# Design review: an antibody Fv against an HMA domain-containing protein

Target, an HMA domain-containing protein: MSELTLKLDALTCPSCFIKIEKAVRKQKGVQGVEVRFNAGKVKIEFLPETVQAEALSQVVEHLGYQVLDKQIRKLGDA

Starting Fv, numbered sequentially along each chain: VH: QVQLQESGPGLVKPSQTLSLTCSFSGFSDPDEPYLAGWIRQPSGKGLEWLAYILSNGETFYNPSLKSRLTISKDTSKNQVSLKITSVTAADTAVYFCARLDADDNEYWGQGTLVTVSS VL: DIQMTQSTSSLSASVGDRVTITCRASQRIKNFLAWYQQKPGKAVKLLIYYASNLQSGVPSRFSGSGSGTDYTLTISSLQQEDFATYFCQQYLTFNPTFGQGTKLEIK

Co-folded model of the target and the binder:
Amino acid sequence: MSELTLKLDALTCPSCFIKIEKAVRKQKGVQGVEVRFNAGKVKIEFLPETVQAEALSQVVEHLGYQVLDKQIRKLGDA
Amino acid sequence: QVQLQESGPGLVKPSQTLSLTCSFSGFSDPDEPYLAGWIRQPSGKGLEWLAYILSNGETFYNPSLKSRLTISKDTSKNQVSLKITSVTAADTAVYFCARLDADDNEYWGQGTLVTVSS
Amino acid sequence: DIQMTQSTSSLSASVGDRVTITCRASQRIKNFLAWYQQKPGKAVKLLIYYASNLQSGVPSRFSGSGSGTDYTLTISSLQQEDFATYFCQQYLTFNPTFGQGTKLEIK
């Protein structure tokens, strides 16, 4: 299992973040989503054999949000 | 169907704390991400958002009022509450609660009038 | 804070008229703009979001347009039930702000 952290543009509305959470949560292979609205970050736990990090980033960009940075890390026990 | 109902004191004296409660009914998915919040409208004037709380517990406040506002939720009662401390006549308004979900549905209560008067 | 200005506070019109209500932001808001309808004794209703997207259940005679700082709500053929107060709101930031409102009255 891996974790993708997306950094978004800081000027983003809170209603937009609930749309991001739902859209990402619907993607097959996503195991968890944490949206941190004050930090402008979205953390996504996913199965890399099922979905690619770039595809998850594109879901967010298709909603109209600019992804400024992406960080991927492998999770040990999950 | 989702419905929202505001509950408040009607009349509050200056310097006291105004407490408001919004009760939700009719939603079927407790895991649905949402935003809920409070908006006010003084008589004959525009709308002013006050505070909102997300289903994950994060809170946001109108910066001009932040020191006087506290928003909280009680998930077991399907309620969101707002407190405004140290009220003055400028806080006299109709107070609305609203809830937004991720499917672009937005629900408002009908509003409750709060008058701040000696 | 981003200020929203609706320069017209009151507008008189007749059933069947084409009505245009304008809203100006103090800075660019990247189409993060909503339009709301308010009638006395009723819940406030979202009409338009993201400048031009029609909310589900809203009649197609309502439309939104604009970009940058200048936005417009249009009612193509006014109906009796459309007499209300209309507000714009920016939601680009974590401090959303409303215009002062435009009251649409029967002539």

All structures and binding effects described here were computed, not measured.

## 1. VH Pro33→Trp and Tyr34→Met

VH Pro33→Trp with Tyr34→Met was notable for greatly impairing predicted binding, and was dropped. VH Pro33 had rested against target Ile18, Glu21 and Lys22, while VH Tyr34 only grazed Ile18. The variant could not be placed reliably. Tryptophan may have crowded the target helix, but neither replacement was tested alone.

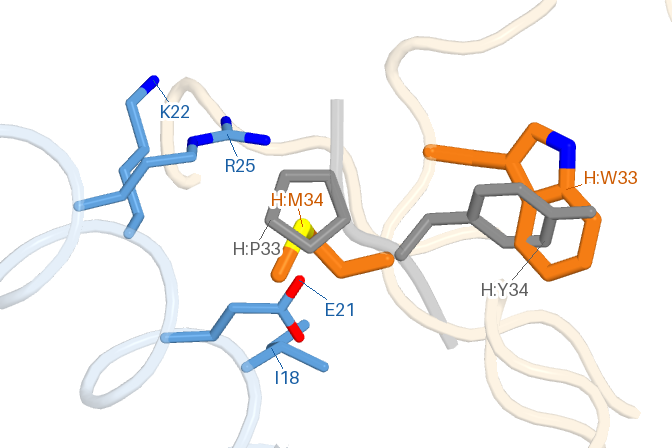
VH Pro33→Trp and Tyr34→Met laid onto the earlier pose, with old side chains gray, new ones orange, and target Ile18, Glu21, Lys22 and Arg25 blue. Throughout, dashed lines are the polar contacts of just the one model drawn; a bond that most other predictions lack is treated as absent in the text.

## 2. VH Glu32→Trp and Phe60→Ser

With VH Glu32→Trp and Phe60→Ser, predicted affinity was severely compromised. The pair removed both a salt bridge to target Lys22 and aromatic packing against target Phe37. No dependable model of the complex emerged, and neither replacement was kept.

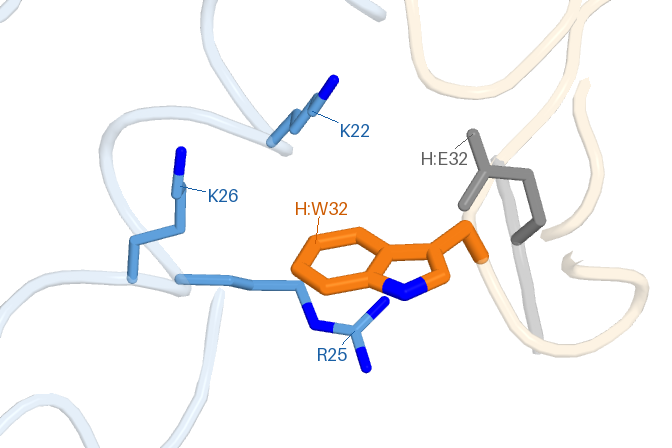
VH Glu32→Trp beside target Lys22, Arg25 and Lys26.

## 3. VH Leu54→Phe

VH Leu54→Phe was predicted to make the binder more potent, and was carried forward. Leucine had scarcely reached target Pro14 and Phe37, whereas phenylalanine packed against both and against Ile18. The larger ring probably filled this hydrophobic patch better. VH Asn56 also gained contact with target Phe37, and VH Leu100 with target Ser15.

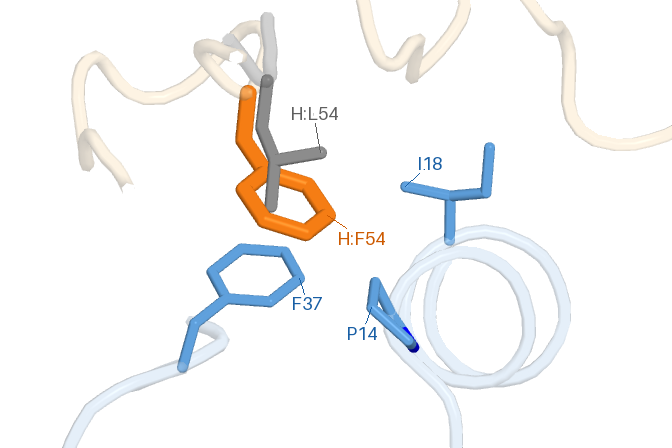
VH Leu54→Phe with target Pro14, Ile18 and Phe37.

## 4. VH Asn56→Lys

Applied to the best design so far, VH Asn56→Lys was computed to be roughly neutral for binding. Asparagine had hydrogen-bonded to the target's Val35 backbone and touched Phe37; lysine instead formed a salt bridge with target Glu21. VH Glu58 also lost packing against target Arg36. Gains and losses may have cancelled, and asparagine stayed.

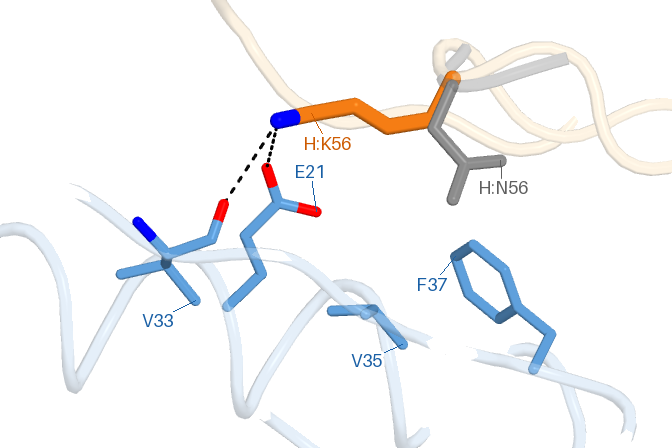
VH Asn56→Lys near target Glu21, Val33, Val35 and Phe37.

## 5. VH Asn56→Ile and Asp103→Tyr

The design carrying VH Asn56→Ile and Asp103→Tyr was expected to associate less readily, and was set aside. Isoleucine lay against target Glu34 and Val35 without asparagine's hydrogen bond. Tyrosine packed against and hydrogen-bonded to target Lys22, replacing a salt bridge. Either polar loss could have outweighed the added packing.

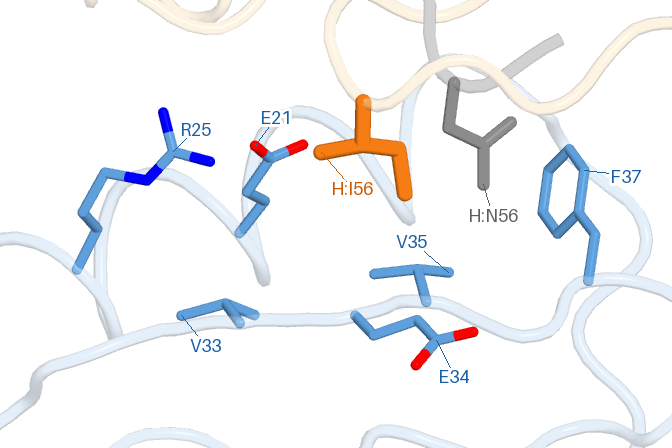
VH Asn56→Ile with target residues including Glu34, Val35 and Phe37.

## 6. VH Phe60→Leu

VH Phe60→Leu was notable for improving predicted binding, and joined VH Phe54 in the best design so far. The old ring had contacted target Phe37 and Asn38; leucine met Pro14 instead. VH Leu35 gained packing against target Pro14 and Ser15, and VH Glu58 against target Asn38, suggesting that the smaller side chain let its neighbours settle closer.

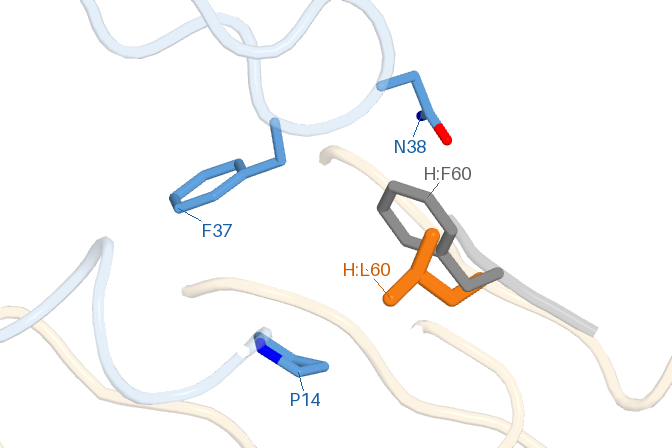
VH Phe60→Leu beside target Pro14, Phe37 and Asn38.

## 7. VH Tyr34→Asn

For VH Tyr34→Asn, predicted affinity fell sharply, so tyrosine stayed. The variant had no trustworthy bound arrangement, which the loss of a marginal contact with target Ile18 did not explain. The ring may have supported the shape of CDR-H1, a role that methionine in design 1 could also have disturbed.

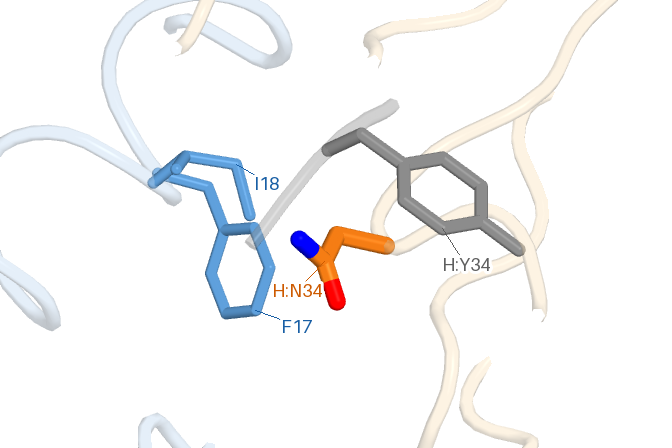
VH Tyr34→Asn near target Phe17 and Ile18.

## 8. VH Asp101→Val

VH Asp101→Val made the binder less potent in the predictions and was not kept. Both side chains only brushed target Ile18, so the contacts offered no explanation. Aspartate may have helped shape CDR-H3.

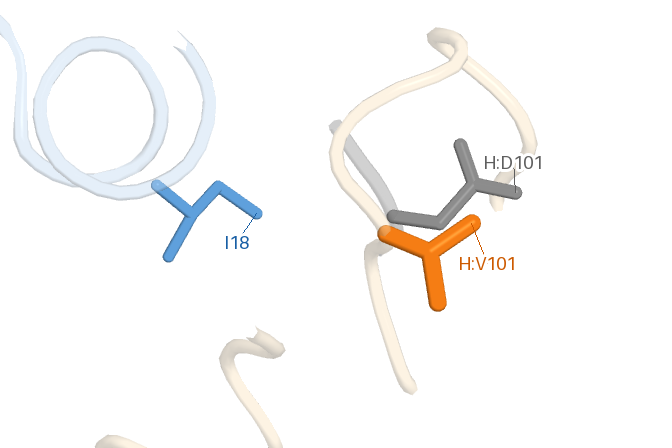
VH Asp101→Val with target Ile18.

## 9. VH Ala102→Met

Applied to the best design so far, VH Ala102→Met strongly disfavored modelled binding and was dropped. Methionine kept alanine's contact with target Lys22, added a backbone hydrogen bond to it and reached Arg25. However, VH Glu32 lost its salt bridge to target Lys22, and VH Pro33 lost packing against target Ile18 and Lys22. Despite new contacts elsewhere, the extra bulk apparently displaced CDR-H1.

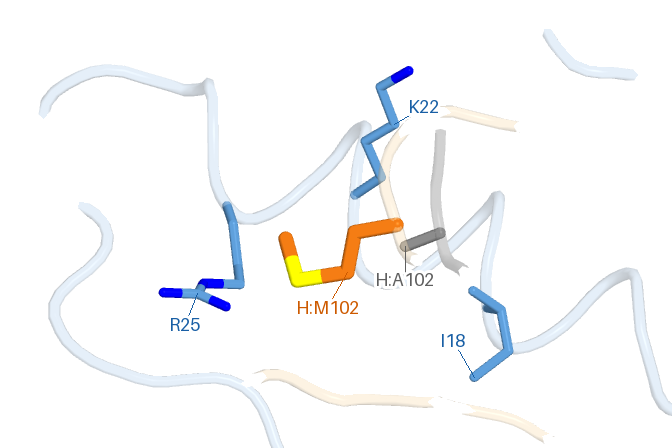
VH Ala102→Met with target Ile18, Lys22 and Arg25, the old binder laid onto the new pose.

## 10. VH Leu60→Pro

The VH Leu60→Pro design was predicted to associate less readily, so leucine remained. Proline contacted target Phe37 instead of Pro14, and VH Glu58 lost packing and a hydrogen bond with target Asn38. Proline's constrained backbone may have shifted this part of CDR-H2.

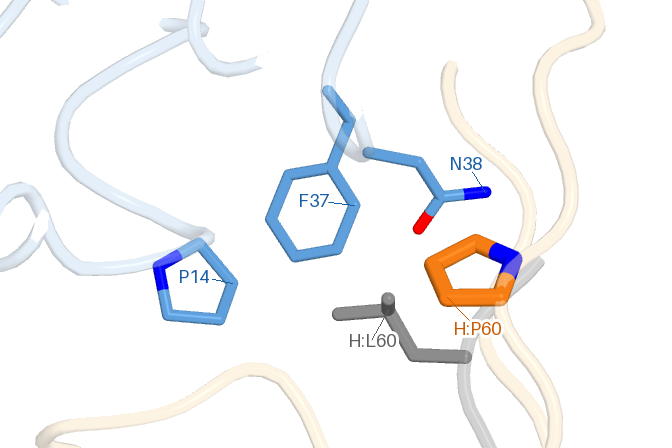
VH Leu60→Pro beside target Pro14, Phe37 and Asn38.

## 11. VH Asn56→Lys

VH Asn56→Lys, now alongside VH Leu60, was notable for improving predicted binding, and was adopted. Lysine gave up the hydrogen bond to the target's Val35 backbone and only skimmed Glu21 and Val33. Elsewhere, VH Asp31 gained a backbone hydrogen bond to target Arg25, while VH Leu35 left target Ser15. These contacts did not clearly explain the gain, but the contrast with design 4 suggested a dependence on VH position 60.

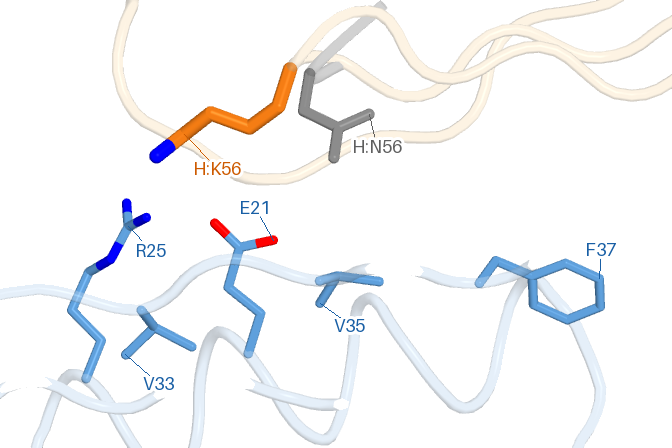
VH Asn56→Lys with target Glu21, Arg25, Val33, Val35 and Phe37.

## 12. VH Asp103→Trp and VL Leu92→Ile

With VH Asp103→Trp and VL Leu92→Ile, computed affinity was much lower, and both were discarded. Tryptophan lay against target Lys22 without the salt bridge, while isoleucine preserved contact with target Leu11. VH Phe54 also left target Pro14 and met Glu21 and Val35, hinting that the interface had shifted. The two replacements' shares could not be separated here.

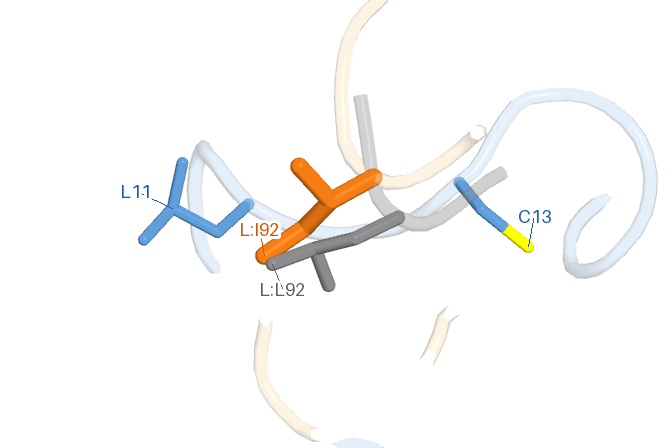
VL Leu92→Ile near target Leu11 and Cys13.

## 13. VH Leu35→Thr and Phe54→Met

VH Leu35→Thr with Phe54→Met was predicted to leave the binder far less potent, and was not pursued. Both old side chains had covered target Pro14, with phenylalanine also reaching Ile18 and Phe37. The variant's placement was too uncertain to assign contacts, though poorer coverage of this hydrophobic patch was a plausible cause.

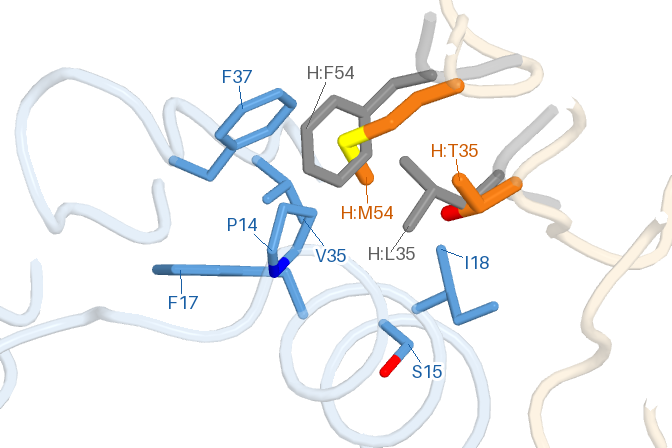
VH Leu35→Thr and Phe54→Met with target residues including Pro14, Ile18 and Phe37.

## 14. VH Glu58→Tyr and Ala102→Val

Together, VH Glu58→Tyr and Ala102→Val heavily disfavored predicted binding, and neither was retained. Tyrosine still touched target Phe37 but lost glutamate's hydrogen bonds to Asn38 and to the Phe37 and Asn38 backbone. Valine contacted target Ile18 as well as Lys22, while VH Asp103 lost its salt bridge to that lysine. Either disruption may have contributed.

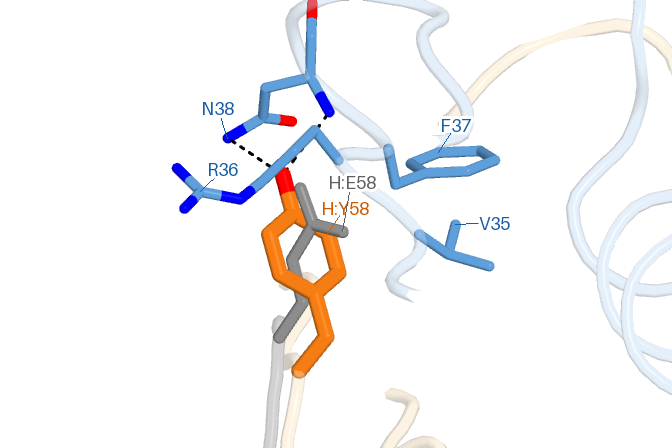
VH Glu58→Tyr beside target Val35, Arg36, Phe37 and Asn38.

## 15. VH Asp104→Lys

The VH Asp104→Lys design was expected to associate far less readily than the best design so far, and was dropped. Aspartate had formed a salt bridge with target Lys19; the replacement put two positive charges side by side. That repulsion probably outweighed gains elsewhere, including a salt bridge from VL Lys30 to target Asp9.

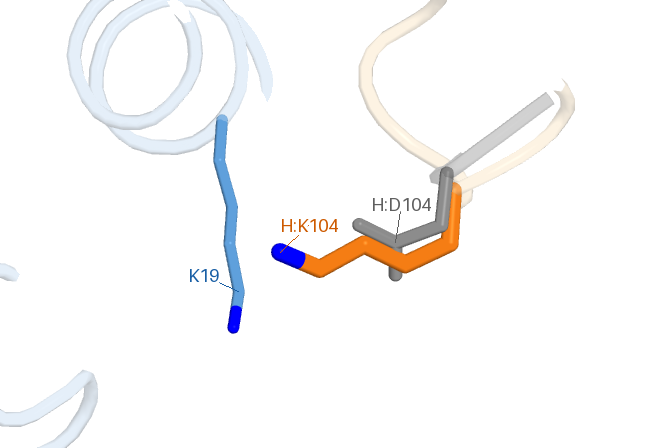
VH Asp104→Lys with target Lys19.

## 16. VH Leu100→Ile

VH Leu100→Ile was notable for leaving predicted binding about the same. Both isomers made only glancing contact with target Ser15 and Ile18, so moving the side-chain branch probably mattered little. Leucine stayed.

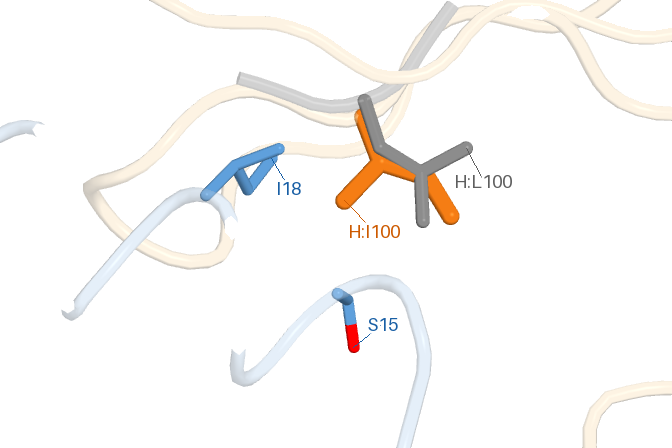
VH Leu100→Ile near target Ser15 and Ile18.

## 17. VL Lys30→Asn and Phe94→Ala

With VL Lys30→Asn and Phe94→Ala, predicted affinity improved, and both were carried forward. Lysine had lacked a consistent partner, whereas asparagine settled against target Leu11. Alanine largely gave up the ring's contact with target Phe37, while VH Phe54 gained target Val35. Smaller side chains may have allowed a closer fit, but neither replacement could be credited alone.

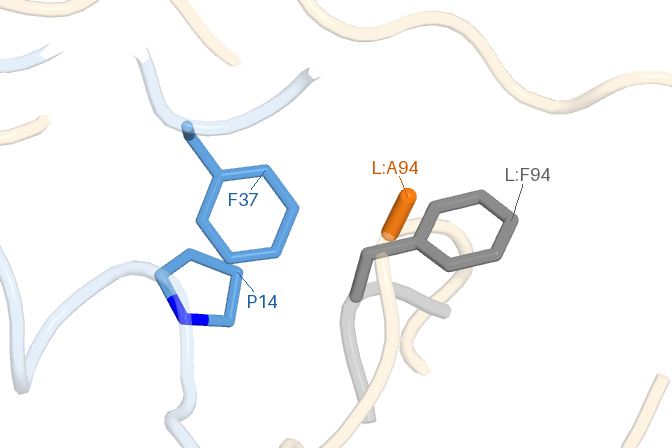
VL Phe94→Ala beside target Pro14 and Phe37.

## 18. VH Asp103→Trp

VH Asp103→Trp alone was computed to make the binder less potent, so aspartate stayed. Packing against target Lys22 replaced the salt bridge, suggesting that charge mattered more here than surface area. This agreed with designs 5 and 12, although the larger loss in design 12 involved a second replacement and a different background.

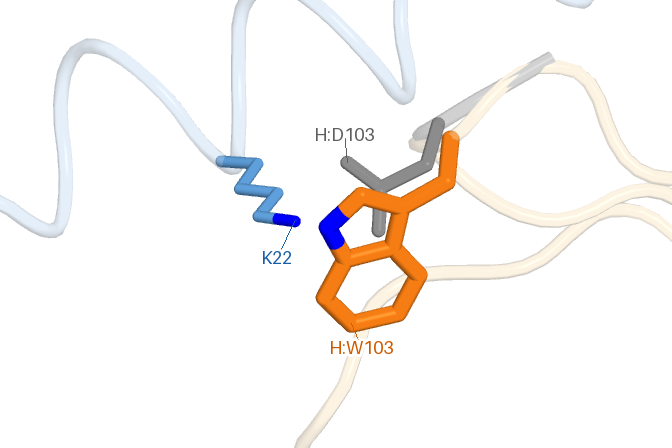
VH Asp103→Trp with target Lys22.

## What this target wants from a binder

The best design overall: VH: QVQLQESGPGLVKPSQTLSLTCSFSGFSDPDEPYLAGWIRQPSGKGLEWLAYIFSKGETLYNPSLKSRLTISKDTSKNQVSLKITSVTAADTAVYFCARLDADDNEYWGQGTLVTVSS VL: DIQMTQSTSSLSASVGDRVTITCRASQRINNFLAWYQQKPGKAVKLLIYYASNLQSGVPSRFSGSGSGTDYTLTISSLQQEDFATYFCQQYLTANPTFGQGTKLEIK

It combined VH Leu54→Phe, Asn56→Lys and Phe60→Leu with VL Lys30→Asn and Phe94→Ala. Its predicted binding was far better than the starting design's, and its interface was modelled with confidence.

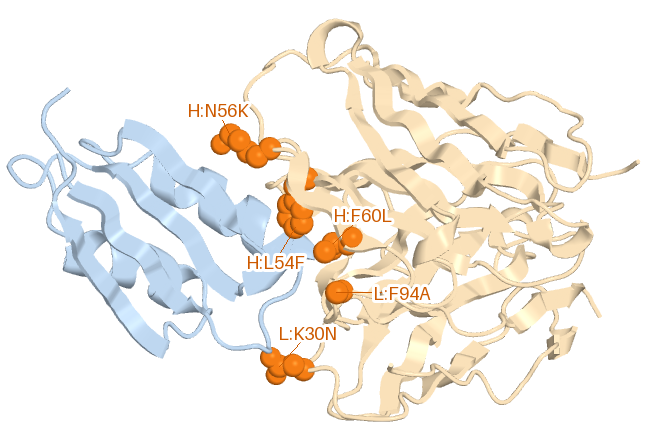
The whole final complex, with the target pale blue, the binder pale orange and side chains that differ from the start as orange spheres.

The predictions favored acidic side chains facing the target's basic helix: VH Asp104 at Lys19, VH Asp103 and Glu32 at Lys22, and VH Asp29 and Glu32 at Arg25. Single replacements supported this for VH Asp103 and Asp104. Compact VH Pro33 and Ala102 fitted against the same helix.

At the hydrophobic patch around target Pro14, Ile18 and Phe37, they favored aromatic VH Phe54 flanked by aliphatic VH Leu35 and Leu60, with VH Glu58 hydrogen-bonding to target Asn38 and the adjoining backbone. VH Lys56 reached target Glu21 and the Val33 backbone in the final model, though its benefit depended on context. Smaller residues at VL positions 30 and 94 were favored as a pair.

The predictions argued against a positive charge at VH position 104, aromatics at 103, bulk at 102 and proline at 60. They also favored keeping VH Tyr34 and Asp101, even though both made little contact with the target.